# Designing a minibinder against a Kushneria glycosyltransferase

The target is a Kushneria glycosyltransferase involved in cell wall biosynthesis, possibly a single domain of it.

Target sequence: MKKACFIINNMGSGGGTERVALTIINALAEKGHDITLLNLWQDDDMAFFNISSKVKVSCLSTSKTSFYLSYFSIVKKIRNFVKVHNFDTVINVESTLSLFIAPALCANKAWHVNWEHYNFTANGGSKLRTISRYIAAWMADTVVTLTHRDADIWKKRARPRAEILPINNPLPFAQEAYNYNPDAKVVLAVGRLSYQKGFDSLLSAWKEVTRDVQDWQLRIVGNGEDETSLRAQVGKLEITNSVTFFPPTKNIETHYREAGIYCMSSRFEGLPMVLIEANSYGLPIVSFNCLTGPSEVVENNVSGLLAAPENIDELAEKLKYMIKHRSERIKFSKAAYDSSPKFKLDNIIKQWEELINR

Starting binder: MLSRKEILAYAIFSLISQIAKAKALGEDIDLDDIFPEDFDEEDYKRYVAKYGPAYALIYNLIYNDDYYEEFRRRR

Predicted starting complex, target first:
Amino acid sequence: MKKACFIINNMGSGGGTERVALTIINALAEKGHDITLLNLWQDDDMAFFNISSKVKVSCLSTSKTSFYLSYFSIVKKIRNFVKVHNFDTVINVESTLSLFIAPALCANKAWHVNWEHYNFTANGGSKLRTISRYIAAWMADTVVTLTHRDADIWKKRARPRAEILPINNPLPFAQEAYNYNPDAKVVLAVGRLSYQKGFDSLLSAWKEVTRDVQDWQLRIVGNGEDETSLRAQVGKLEITNSVTFFPPTKNIETHYREAGIYCMSSRFEGLPMVLIEANSYGLPIVSFNCLTGPSEVVENNVSGLLAAPENIDELAEKLKYMIKHRSERIKFSKAAYDSSPKFKLDNIIKQWEELINR
Amino acid sequence: MLSRKEILAYAIFSLISQIAKAKALGEDIDLDDIFPEDFDEEDYKRYVAKYGPAYALIYNLIYNDDYYEEFRRRR
């Protein structure tokens, strides 16, 4: 039986990366694969995550000192852990970890997989993330990207020796029967209220939409550090009557069922699960075509509309078009719904099974 | 008898140590395109001067297909 080890920075930090990783890890373990999850740093109790009981969980329990001292110690600990357990495949969740893992494995026979969760150009304020991607391109055996667009960026920018293999994020649930309501007058946006998600740009675009349209509502679902400033912006733009903020919910499906359009205003993305989810409900999508996720899910002018990144006027124009053309919304909706099966969990897991069984 | 990956690991340790030192001294390091294939000779010289022989070793191991075999023969 092939043994696979997923290595993650810290499960306790929470976020989209960890949730996607757990979806894949749990599914592989529940199918009977020999899966170990290794946490590099443990500041929090890991018991609060929904980790399958079939996953073998370990932690290095490392303390940070100086970067140089911590770096060498972590590399040595990873090398020893992999050697003792004799893993066939080692997968780092997020590219920054290749900085530690690629050198740790350089003399090991294990197949090294670097699993990118953003895109090649997204450093998130960390220059070490940039170096780690070049290291992964040169020293890993496979780099998994979330999108074909990012795979092309990796091939063009990094001159990789690694195989660059796109594997999409999965739809985390079975797709429901088609039930789009073309008379729903709600534009839905879901996500953390952060700079990355660009809700400030969405609100500005929405102001322009409201100059021509009076009977649609913008529904924003989520929380985050920008909530106060976004609520102030709604007041300043004088759109309070058409914008509603909803807290995070376990029942996000209700929002998908009630929406007529999904909108994404992000400045950068990997491949967000909420976009895949909205697509599976047959929501016509209007989105900035940021790097890299939107074009993986949305076929422009077929299943949705893509605007130039951060171009607020173009986003507003696309939103108004989608709002004003009911018959087009129905066409986009059916195309979106019919395209969703490529993201089914079973299809994505087969790709991961093929990789870990090499 | 060192493999290409082992030589790269060694050079990466050296480069990371140099980057950590530079950041401690307050230098602003632009790492977004540190290893572009299209560097002209002046860019290459500048980066070798800044990061030393570890950069040169990494760059050549990646972009010069014959370098590893020539490197091994000189040892």

All structures and binding effects here come from computation, not from measurement.

## The N-terminal end of helix 1

In this binder, R4→Y is predicted to boost binding greatly. The original arginine, near the start of helix 1, lies against target R161 and brings like charges close together. Tyrosine keeps that packing without the charge, so relief of repulsion is a likely reason for the gain. The binder also settles differently: its L8 reaches target W138, I12 trades M139 for P103, and I16 meets target Y68, while E6 leaves A107 and L31 leaves K127. This candidate becomes the parent sequence.

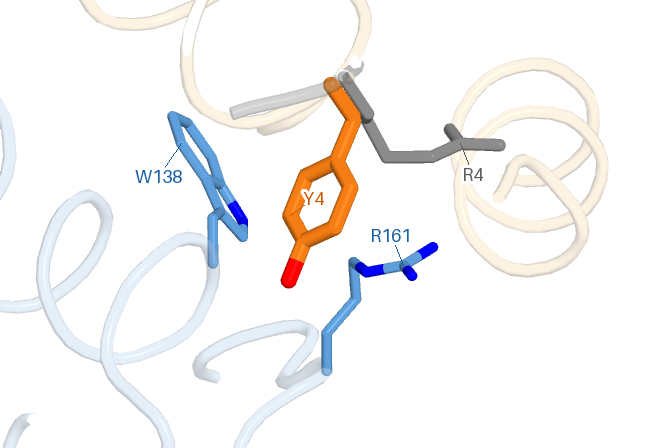
R4→Y beside target W138 and R161, with the old side chain in gray, the new one in orange and target residues in blue. Dashes in these pictures mark polar contacts in a single prediction; the discussion ignores those that don't recur across predictions.

Variant A9→V, modelled against the target, shows a large loss in affinity. Binder A9 sits in helix 1 against target P103 and C106. Valine touches both and adds M139, but the binder shifts: its Y4 comes off target R161, F13 comes off F72, and I12 moves from P103 to W138 and M139. A branched side chain probably takes up too much room here for the helix to keep its seat. The mutation is dropped.

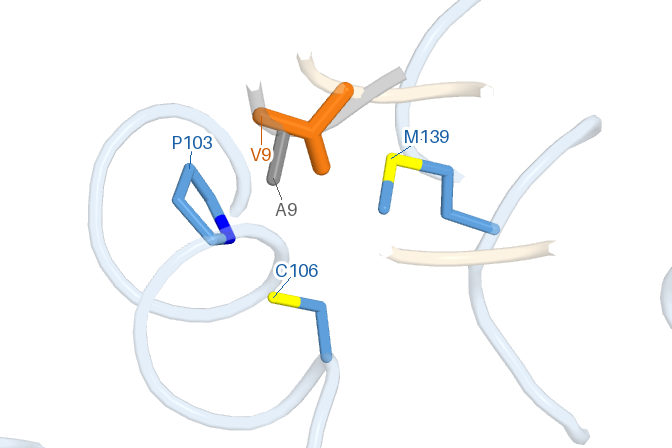
A9→V with target P103, C106 and M139.

Compared with the parent sequence, the Y4→K variant is expected to bind much more weakly. Where tyrosine rests on target R161, lysine finds no lasting contact, and farther away binder I16 and D30 lose target Y68. Arginine and lysine both fare worse than tyrosine, which suggests that a positive charge is unwelcome beside R161 and that a neutral ring is a better partner. Y4 stays.

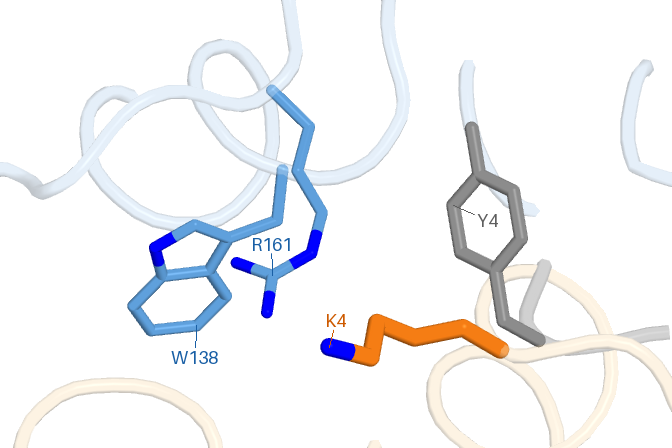
Y4→K with target W138 and R161.

## Helix 1 and the loop that follows it

Once L31→Q is in the sequence, predicted affinity is far lower. Binder L31, in the loop after helix 1, nestles against target L99, L128 and I131 while its backbone hydrogen-bonds to target Y68. Glutamine holds none of these contacts, and binder I16 and D30 also let go of that tyrosine. A polar amide appears to be a poor substitute for leucine on so hydrophobic a patch, and the parent sequence is kept.

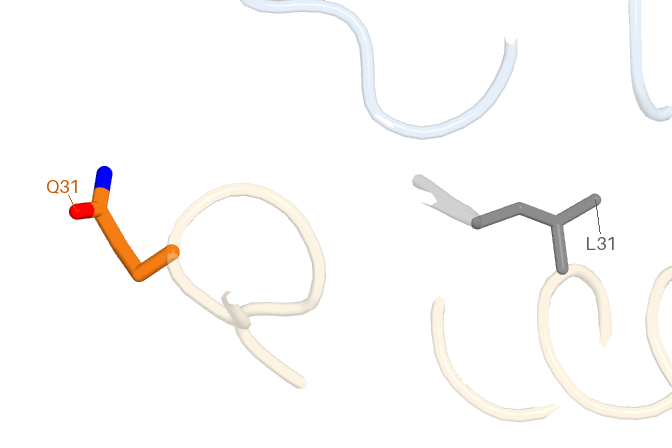
L31→Q, with the old binder overlaid on the new pose and no target residue near enough to draw.

The takeaway for L8→Q is that computed binding deteriorates sharply. In helix 1, binder L8 spans target W138 and M139, whereas glutamine retains only M139. The likely cost is the loss of nonpolar cover on the tryptophan ring. The loop adjusts too, with binder D32 gaining a hydrogen bond to the backbone of target K127 but losing its packing on L128 and its bond to the T130 backbone. Leucine is retained.

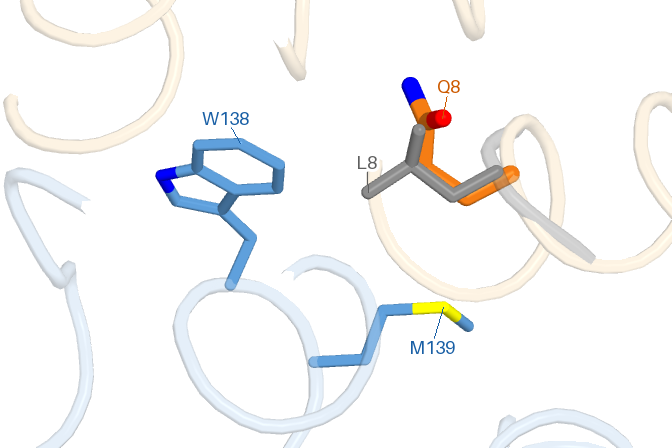
L8→Q with target W138 and M139.

D30→A: essentially no change in predicted binding. In the binder's loop, aspartate hydrogen-bonds to target Y68 and touches both that residue and K127. Alanine keeps only the K127 contact. The link from D30 to the tyrosine therefore seems dispensable, and its loss alone is unlikely to explain the results for Y4→K and L31→Q. With nothing gained, the parent sequence stands.

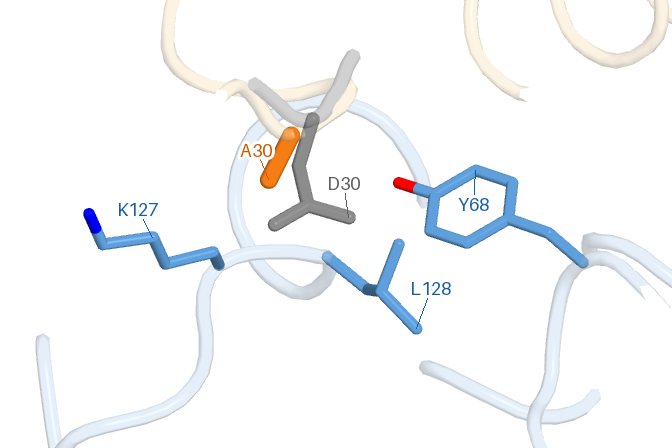
D30→A with target Y68, K127 and L128.

In this binder, D33→Y makes no appreciable difference to modelled binding. This loop aspartate only grazes target K127, and tyrosine finds no stable partner on the target. Neighbouring binder D32 loses a hydrogen bond to target T130 at no evident cost. Position 33 seems too peripheral for an aromatic ring to help, and the mutation is not taken up.

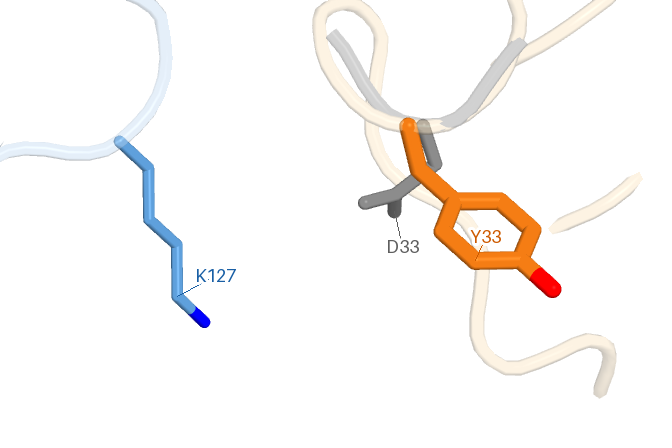
D33→Y with target K127.

For variant A9→M, the computed result is a steep loss in affinity. Methionine keeps alanine's contact with target P103 but exchanges C106 for M139. As with valine, the binder moves, its Y4 leaving target R161, I12 leaving P103 and F13 leaving F72. New contacts, including a hydrogen bond from binder S3 to the target's C106 backbone, do not compensate. A flexible side chain and a branched one both disturb the helix, so size is the probable problem. A9 remains.

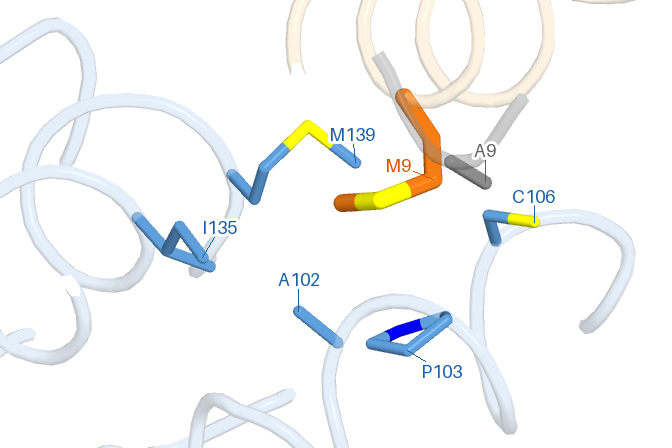
A9→M with target A102, P103, C106, I135 and M139.

## Helix 4, the far end of helix 1 and the loop

Set against the parent sequence, the F71→G variant is predicted to bind more weakly. Neither residue at this position in the binder's helix 4 keeps in touch with the target, so direct contacts do not explain the result. Glycine may loosen the helix or remove packing within the binder. Elsewhere, binder L8 loses target W138 and D30 loses K127, although S17 gains F72. The mutation is set aside.

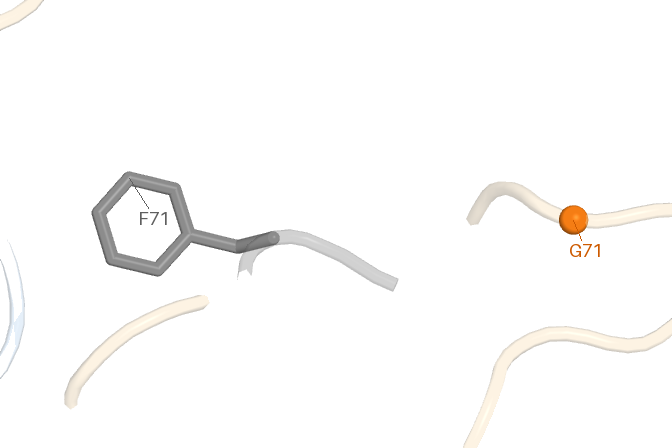
F71→G, with the old binder overlaid on the new pose and no target residue within drawing range.

With K23→E in the sequence, affinity is expected to be much lower. Both lysine and glutamate pack on target Y68 from the far end of helix 1. What changes is the nearby loop, where binder D30 loses target Y68 and K127. Reversing the charge may repel this acidic loop and displace it, though the contacts do not establish that. K23 is kept.

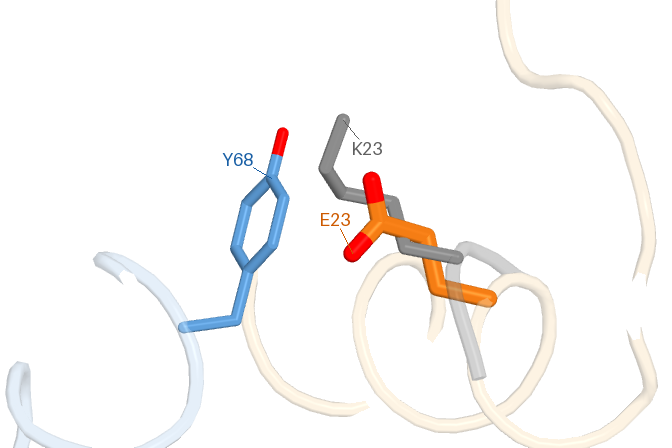
K23→E with target Y68.

For F39→L, the takeaway is that predicted binding improves. This loop position has no sustained contact with the target as either phenylalanine or leucine, and the only change at the interface is a lost hydrogen bond from binder D32 to target T130. The contacts thus leave the gain unexplained, though leucine may fit better within the binder itself. The candidate becomes the parent sequence, now carrying R4→Y + F39→L.

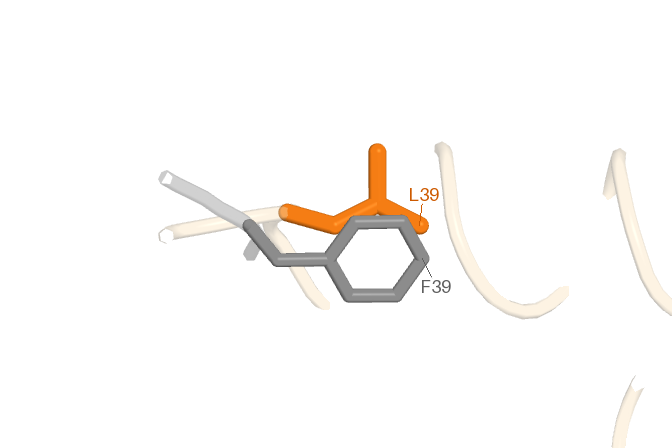
F39→L, with no target residue close enough to be shown.

D32→Q: a worse binder, by prediction. In the binder's loop, D32 hydrogen-bonds to the target backbone from K127 through I131 and packs on K127, L128 and T130. Glutamine still bonds to the backbone of K127, L128 and T130, but loses the bonds to R129 and I131 and packs only on K127. A short, negatively charged side chain is well suited to capping the start of a helix, as at target R129, and a longer neutral one probably does this less well. Aspartate stays.

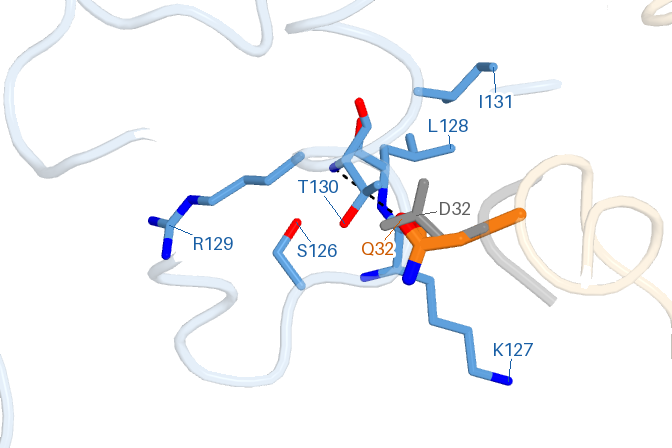
D32→Q with target S126, K127, L128, R129, T130 and I131.

In this binder, R72→Q leaves computed binding about the same. Binder R72, in helix 4, hydrogen-bonds to target R161 through its backbone. Glutamine preserves that bond and adds side-chain hydrogen bonding and packing with R161, while binder D32 regains its bond to target T130. The extra contacts bring no clear benefit, perhaps because water competes for such polar groups. The parent sequence is unchanged.

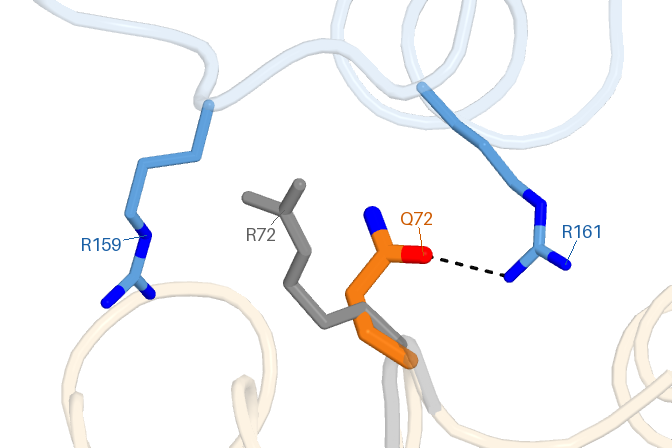
R72→Q with target R159 and R161.

Variant L31→D shows a large drop in predicted affinity. Leucine's packing on target L99, L128 and I131 disappears along with its backbone bond to target Y68, and aspartate merely brushes K127. Binder D30 also loses target Y68 and K127. Since neutral glutamine fares badly too, the missing hydrophobic anchor is a likelier cause than charge alone. The mutation is discarded.

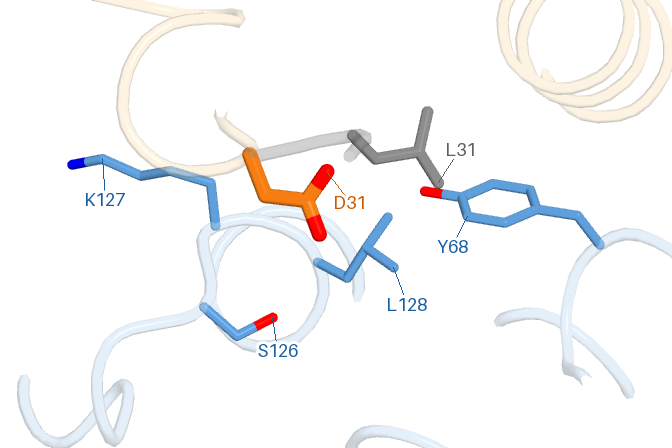
L31→D with target Y68, S126, K127 and L128, the old binder overlaid on the new pose.

## The whole interface

The best design carries R4→Y + F39→L. It is predicted to bind far better than the starting binder, and its interface is modelled with confidence.

Final binder: MLSYKEILAYAIFSLISQIAKAKALGEDIDLDDIFPEDLDEEDYKRYVAKYGPAYALIYNLIYNDDYYEEFRRRR

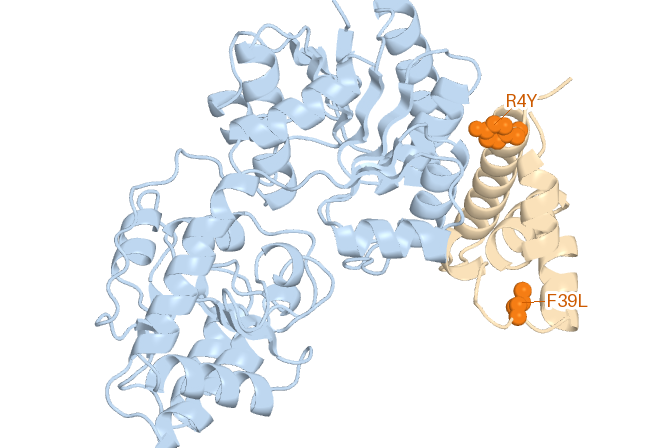
The final complex, with the target in pale blue, the binder in pale orange and the side chains that differ from the start as orange spheres.

The predictions favor a largely hydrophobic helix 1, with leucine at binder position 8 against target W138 and M139, and a small alanine at 9 against P103 and C106. Beside target R161, they favor tyrosine at binder position 4. In the loop, they favor leucine at 31 for target L99, L128 and I131, and aspartate at 32 for the backbone from K127 to I131.

Other contacts are present but untested by mutation. Binder I12, F13 and I16 cover the nonpolar surface around target Y71, F72, P103 and I135, and binder I58, L61 and I62 lie on W138. Salt bridges join binder K5 to target D141 and binder D65 to target R159.

Binder positions 30, 33 and 72 tolerate the substitutions tried. Away from the target, leucine is preferred at 39 and phenylalanine over glycine at 71. The predictions argue against positive charge at 4, extra bulk at 9, polar residues at 8 or 31, glutamate at 23 and glutamine at 32.